# A Nanobody Against a YwqK Family Antitoxin

A tryptophan on one of the target's strands lay against a phenylalanine from the nanobody's CDR3 loop. That target was a YwqK family toxin-antitoxin system antitoxin from Bacteroidia, possibly a single domain of it. Every structure and binding effect described here was computed rather than measured.

Target sequence: MRQLFLIVMMLSLGALEIAAQEIKETDGLFYREGQVYTGPYVTHYPDGTLKMEMTLKKGKKNGQVRLYFENGTLNEIRSYRMNEMHGKWEVYNADRVLISEARYKKGLKHGAWIIRNERGNLLYELHYKKGAKTGTWRSYDEQGTLINEREYKDKM

Starting nanobody: QVQLQESGGGLVMTGGSLRLSCAVSGRTSDIDVYAWFRQAPGKEREFVSGMDLDLNVAYSADSVKDRFTISRDKTKNTVYLQMNSLKPEDTAVYYCAANVGGGFLGYTGSAGMDYWGQGTQVTVSS

Backbone model:
């Protein structure tokens, strides 16, 4: 308390107010000054480069979380609905090549899941419905030749 | 609540082999991905190899593909990195990492990892 008061008297008030407004995550919820937070949230690498950005609603991830490499290029998009995995999930490498595409629905794997090598060539085509394997699963070699194919029946 | 501890690093000659181990403890049921990263002096931390536990699929960076293999012993809660045909360029501190959300093969950035080990030094001499 006294140390904080002296710092404010000798330093800018903006530095103290920034520290007091820091957003903290506890058990999957985000708080500012002890209250669940609604609004944008960003984090940075030690050199100040953008690391992660998201939108929070009532302390929960809601919308896209974007993760960046230290070189500033997009690494991942993760989509949430009130902390539940929902919507598009993508992974890029540091050369901006899309290497993974996936979807979630209500926290469960859903739809097509596409995985590529570092050059963007197709390796896997997978399908999910309500978290279970479904449809035709295919894998390819690095030359694009189909090397395995397996059919999964729907479970419900 | 997840702890990762690497071991097995050391000095090895060019062309040699090493196997790194990552002992995993704590609450591990929600882990989707284990990965190895490395950081050479003066360079940024880079992805080496990873595995998606749900898909049971492994992925390695092109620079180490066909030389390094990630594997897991579920009964020992241990993740391995088998490194063969080592080159001086492989000299780095190697880190084990884990992710608990939204995992699938292809994580190549450190920002997506939730847990990290302290690292183990690998030095490859000519």
């Amino acid at each position: 308390m006294r140390q904080l008061f002296l710092i404010v008297m000798m330093l800018s008030l903006g530095a103290l107010e920034i520290a007091a407004q820091e957003i903290k995550e506890t058990d999957g919820l985000f708080y500012r000054e002890g209250q669940v937070y609604t609004g944008p949230y960003v984090t940075h690498y030690p050199d100040g480069t953008l690391k992660m950005e998201m939108t929070l609603k009532k302390g929960k991830k809601n919308g896209q979380v974007r993760l960046y490499f230290e070189n500033g290029t997009l690494n991942e998009i993760r989509s949430y609905r009130m902390n539940e995995m929902h919507g598009k999930w993508e992974v890029y490498n540091a050369d901006r090549v899309l290497i993974s595409e996936a979807r979630y629905k209500k926290g469960l794997k859903h739809g097509a899941w596409i995985i590529r090598n570092e050059r963007g060539n197709l390796l896997y085509e997978l399908h999910y419905k309500k978290g279970a394997k479904t449809g035709t699963w295919r894998s390819y070699d690095e030359q694009g030749t189909l090397i395995n194919e397996r059919e999964y029946k729907d479970k419900m | 609540q997840v702890q990762l501890q690497e071991s097995g690093g050391g000095l090895v000659m060019t062309g040699g082999s090493l196997r790194l181990s990552c002992a995993v403890s704590g609450r591990t049921s929600d882990i989707d991905v284990y990965a190895w990263f490395r950081q050479a002096p003066g360079k940024e931390r880079e992805f080496v190899s990873g595995m998606d536990l749900d898909l049971n699929v492994a992925y390695s960076a092109d620079s180490v593909k066909d030389r390094f293999t990630i594997s897991r012993d579920k009964t020992k809660n241990t993740v391995y990195l088998q490194m063969n045909s080592l080159k001086p360029e492989d000299t780095a501190v190697y880190y084990c990492a884990a992710n608990v959300g939204g995992g699938f093969l292809g994580y190549t950035g450190s920002a997506g990892m939730d847990y990290w080990g302290q690292g183990t030094q690998v030095t490859v001499s000519s």

Residues are numbered sequentially along each chain, without an antibody numbering scheme. The tryptophan was the target's W113, which joined V91, S100 and A102 around the binder's F104. Nearby, the CDR3 backbone hydrogen-bonded to the target's N75, R78 and S100. In CDR2, the binder's D54 formed a salt bridge with the target's K109. Each mutant was made from, and compared with, the best design so far, called the parent sequence.

## CDR3 and position 52 of CDR2

Introducing Y to L at position 107 and G to F at position 112, both in CDR3, lowered the binder's predicted affinity. In the parent sequence, Y107 had only grazed the target's V91, while the backbone of G112 hydrogen-bonded to the target's R78. The mutant could not be placed reliably. A ring may not have fitted so near the target, but neither mutation was tested alone.

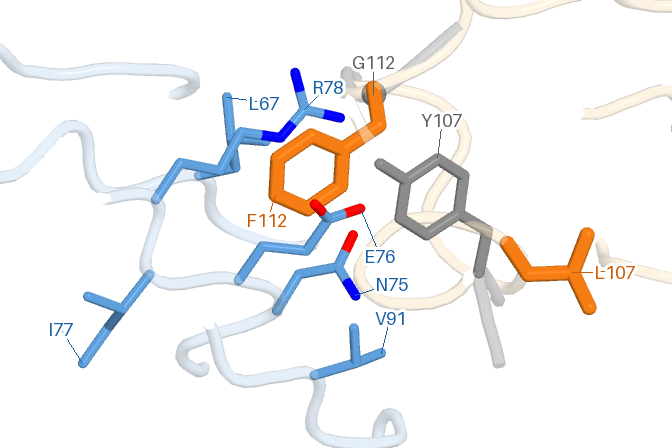
Y to L at position 107 and G to F at position 112 are overlaid on the earlier pose near the target's R78 and V91, with old side chains gray, new ones orange and target residues blue. Throughout, dashed lines are the polar contacts of just the one model drawn; a bond that most other predictions lack is treated as absent in the text.

The predicted affinity conferred by G to R at position 103 and S to G at position 110 roughly equaled that of the parent sequence, which was kept. Both CDR3 positions had made only faint contacts. In a shifted pose, the new arginine formed a salt bridge with the target's E76 and rested on V91, but it also approached the target's R78. Repulsion there may have offset the attraction.

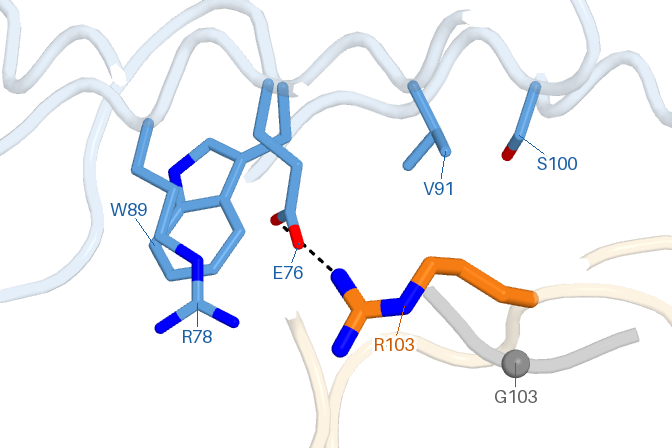
G to R at position 103 appears near the target's E76, R78 and V91, with the old binder superimposed on the new pose.

In the mutant with D to T at position 52 and G to V at position 109, predicted binding was far weaker. The binder's D52 had no steady contact, whereas the backbone of its G109 hydrogen-bonded to the target's N75. No dependable pose emerged. A branched side chain plausibly obstructed that close approach.

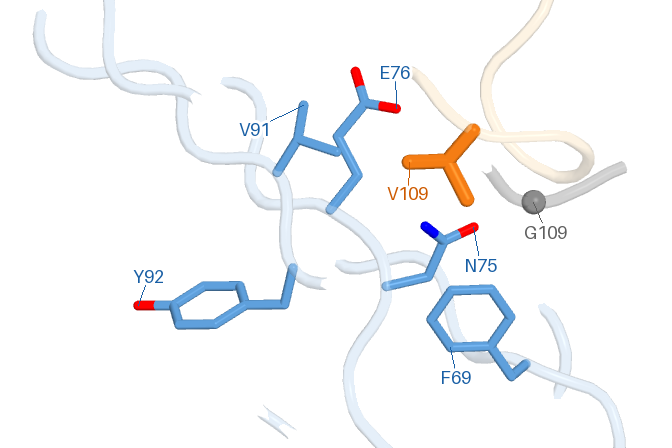
G to V at position 109 is shown beside the target's F69, N75 and V91.

Bearing D to I at position 52 and S to D at position 110, the binder was predicted to bind with about unchanged strength, and the parent sequence stayed. Position 52 still had no steady partner, and the binder's D110 merely brushed the target's K51 as the pose shifted. This tolerance at 52 suggested that valine had caused the previous loss.

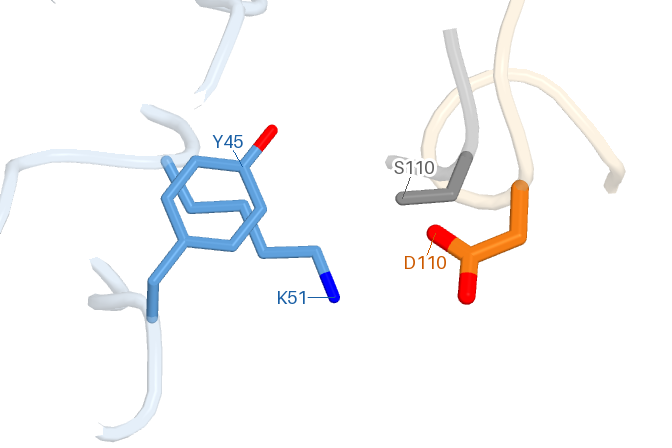
S to D at position 110 is shown with the target's Y45 and K51.

G to D at position 106 and Y to L at position 107 were expected to weaken binding greatly. The binder's G106 had lain lightly against the target's I99 and S100, where a charged group might have been hard to accommodate. However, the pose was too uncertain to interpret, and the leucine had also appeared in the first mutant.

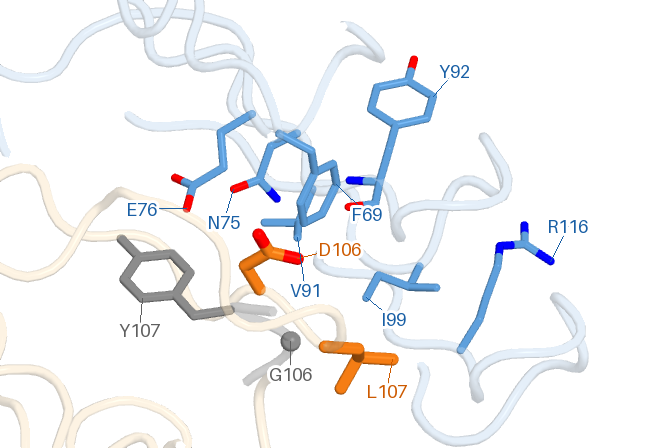
G to D at position 106 and Y to L at position 107 are overlaid on the earlier pose near the target's V91 and I99.

## Around the target's W89 and V91

Against the parent sequence, the mutant with Y to N at position 59, G to R at position 101 and Y to V at position 107 won on predicted affinity and became the new parent. In CDR2, position 59 gave up a hydrogen bond to the backbone of the target's E118. The binder's R101 only skimmed the target's Y80 and M85, and V107 remained marginal against the target's V91. These contacts did not explain the gain.

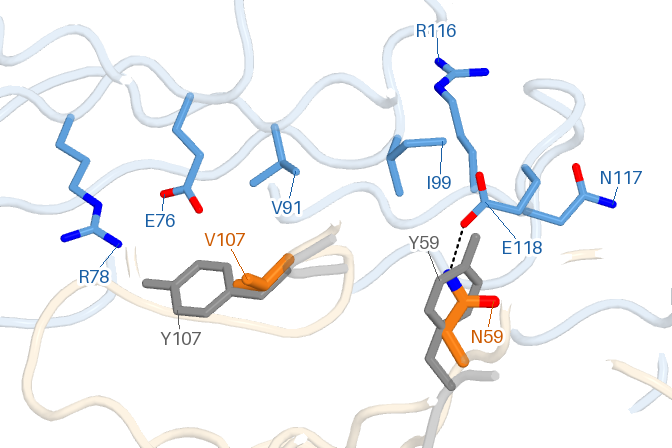
Y to N at position 59 and Y to V at position 107 are shown with the target's V91, I99 and E118.

Introducing R to A at position 101 and G to Y at position 109 sharply lowered predicted affinity. The alanine settled against the target's W89 and Y104, while the tyrosine lay against the target's F69 and V91 and hydrogen-bonded to E118. Yet the pose shifted, and the binder's D62 lost its salt bridge to the target's R119. Both replacements of the binder's G109 had now accompanied large losses, suggesting little room there.

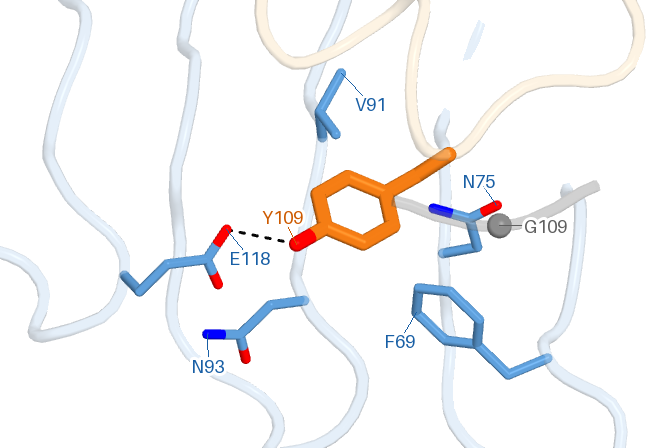
G to Y at position 109 is shown among the target's F69, V91 and E118.

The predicted affinity conferred by G to Y at position 102 and G to W at position 106 trailed that of the parent sequence. Where the glycines had made light contact, the tyrosine reached the target's E76 and W89, and the tryptophan met its I115 and Y124. The pose moved again. The rings may have gained contacts at the expense of a loop shape that needed glycine.

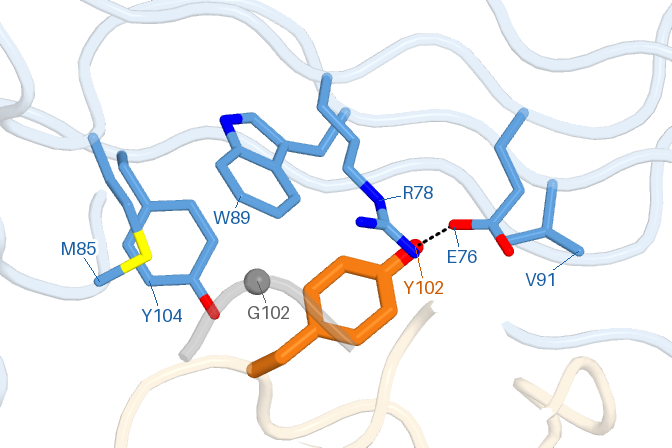
G to Y at position 102 is shown near the target's E76 and W89.

In the mutant with D to E at position 52 and F to L at position 104, predicted binding was about as strong as in the parent sequence, which was retained. The glutamate hardly reached the target's K109. The leucine kept the target's W89, V91 and S100 as neighbors and added E90, but lost A102 and W113. A nonpolar side chain apparently sufficed without an aromatic ring.

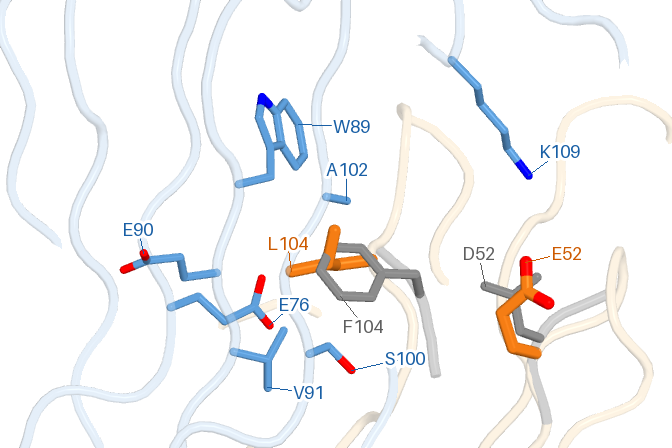
D to E at position 52 and F to L at position 104 are shown with the target's W89, V91 and K109.

## Around the target's N75 and E76

Bearing N to Y at position 59 and V to S at position 107, the binder was predicted to bind more strongly, and both mutations were carried forward. The restored tyrosine made no steady contact. The serine fitted against the target's V91 and hydrogen-bonded to E76, which valine's side chain could not do. That bond was the likelier source of the gain.

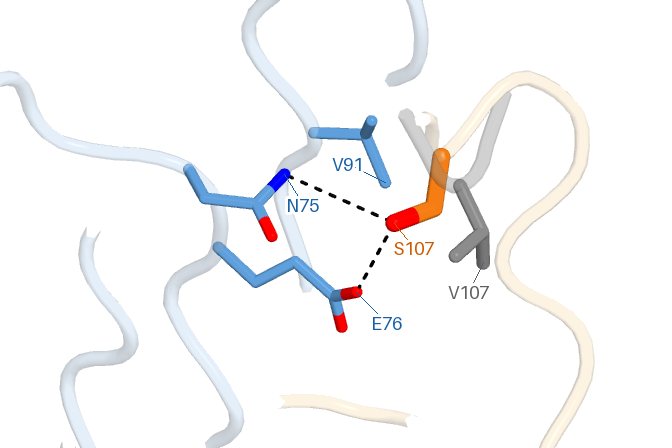
V to S at position 107 is shown beside the target's N75, E76 and V91.

R to A at position 101 and S to N at position 107 were expected to improve binding greatly, and this mutant became the parent sequence. The arginine had lacked a steady partner, whereas alanine nestled against the target's M85 and W89 and hydrogen-bonded through its backbone to R78. Asparagine, whose amide both donates and accepts hydrogen bonds, kept the target's E76 and V91 and added N75. Elsewhere, the binder's D32 in CDR1 gained a salt bridge to the target's K109. The two mutations shared the credit, although alanine's success here pointed to the tyrosine at 109 as the cause of the earlier loss.

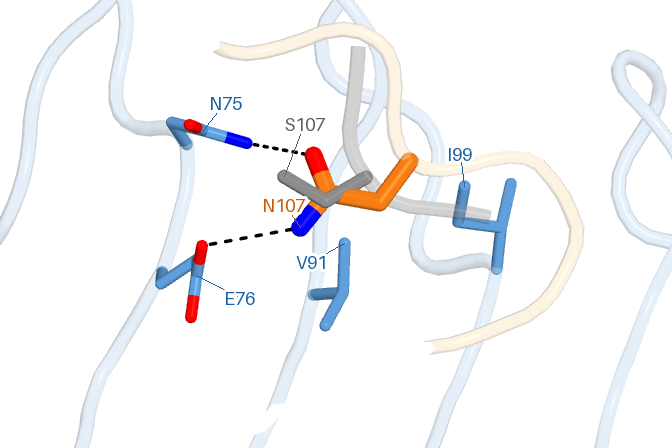
S to N at position 107 is shown with the target's N75, E76 and V91.

Against the parent sequence, the mutant with G to Y at position 102 and N to V at position 107 lost heavily on predicted affinity. The glycine's backbone hydrogen bond to the target's Y104 gave way to tyrosine contact with M85, and valine kept none of asparagine's contacts. The pose shifted, weakening the case for either replacement: the binder's D32 and D54 also lost polar partners.

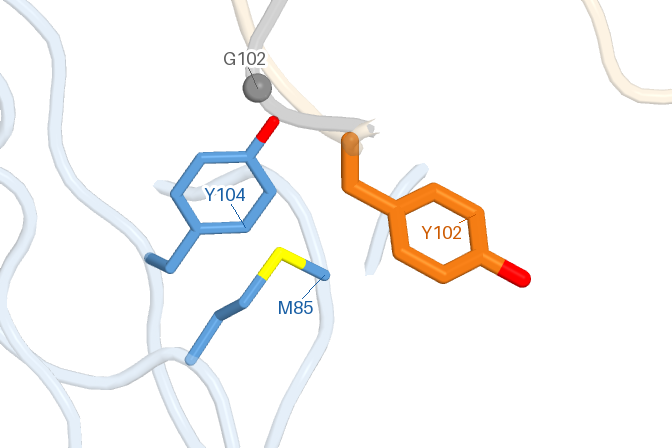
G to Y at position 102 appears near the target's M85 and Y104, with the old binder superimposed on the new pose.

## The target's Y124 patch and the flanks of CDR3

Introducing V to I at position 57 and L to Y at position 105 left predicted affinity about the same, so neither was kept. In CDR2, isoleucine reached the target's Y124 more fully than valine had. In CDR3, tyrosine retained the target's I115 but exchanged Y124 for L123. This largely nonpolar patch seemed to accept either arrangement.

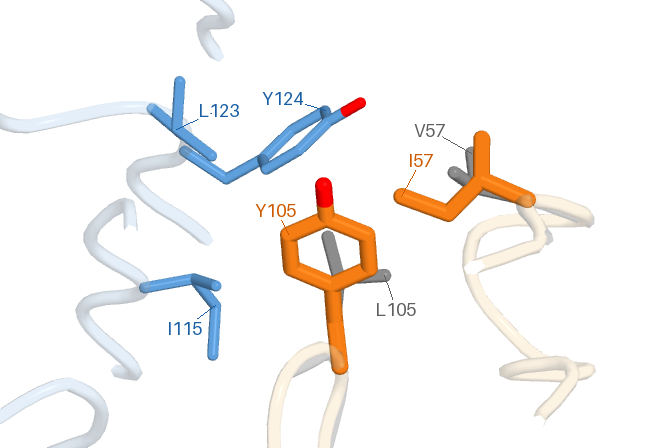
V to I at position 57 and L to Y at position 105 are shown against the target's I115, L123 and Y124.

The predicted affinity conferred by G to V at position 102, N to Y at position 107 and G to R at position 112 fell far below that of the parent sequence. Valine met the target's W89 and A102, tyrosine met its F69 and V91, and arginine formed a salt bridge with its E76. In the shifted pose, however, all three positions lost their former hydrogen bonds, which probably outweighed the new contacts.

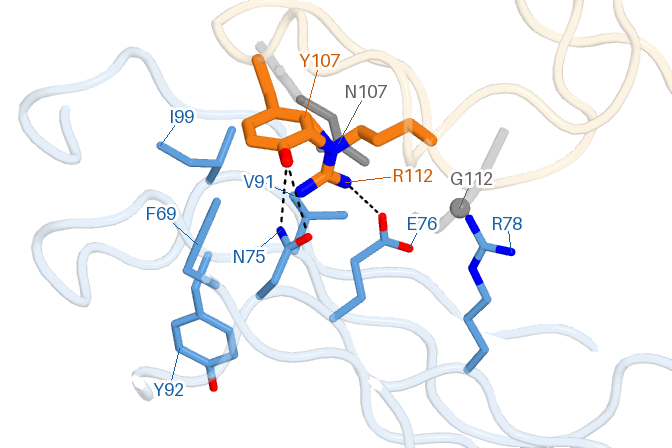
N to Y at position 107 and G to R at position 112 are shown around the target's F69, E76, R78 and V91.

In the mutant with N to W at position 107 and T to S at position 108, predicted binding was far weaker. Position 108 stayed peripheral, but tryptophan abandoned the target's N75 and E76 for I99, N117 and E118. The pose shifted, and the binder's A101 left the target's W89. The large ring probably displaced the loop.

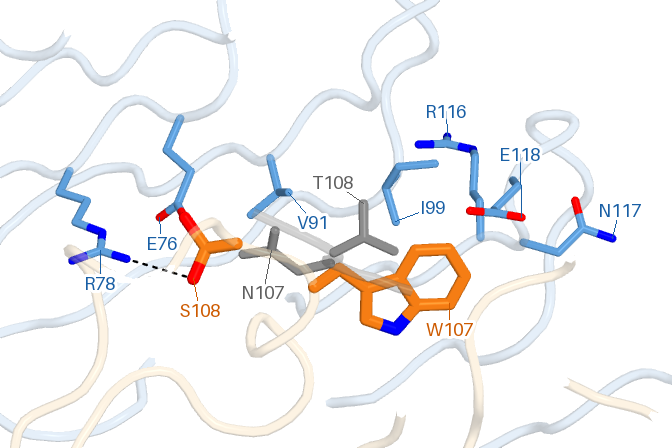
N to W at position 107 and T to S at position 108 are shown near the target's E76, I99 and E118.

## The whole interface

The best design overall had far higher predicted affinity than the start and a confidently modelled interface. It differed only by G to A at position 101 and Y to N at position 107.

Final nanobody: QVQLQESGGGLVMTGGSLRLSCAVSGRTSDIDVYAWFRQAPGKEREFVSGMDLDLNVAYSADSVKDRFTISRDKTKNTVYLQMNSLKPEDTAVYYCAANVAGGFLGNTGSAGMDYWGQGTQVTVSS

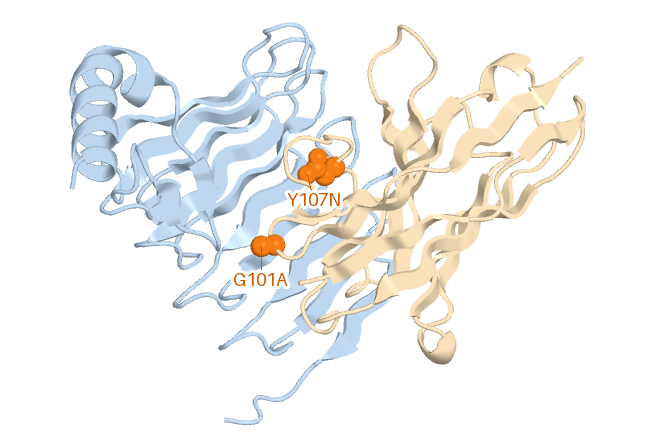
The final complex is shown with the target pale blue, the binder pale orange and side chains that differ from the start as orange spheres.

The predictions favored a compact CDR3 lying close to the target's strands. Binder position 107 did best with a small polar side chain, especially asparagine, facing the target's N75 and E76. Position 101 suited alanine against the target's M85 and W89. Large hydrophobic or aromatic side chains served at 104 and 105, covering the target's V91 and I115 patches. Outside CDR3, the binder's D32 and D54 paired with the target's K109, and its L55 covered the target's Y124 and L126, although these positions were never varied.

The predictions argued against bulky rings at binder position 107 and against replacing the glycines at 102, 106, 109 and 112, though each was changed only alongside other mutations. Positions 52 and 110 offered little to gain. On this target, added side-chain contacts generally counted for less than a loop that kept its hydrogen bonds.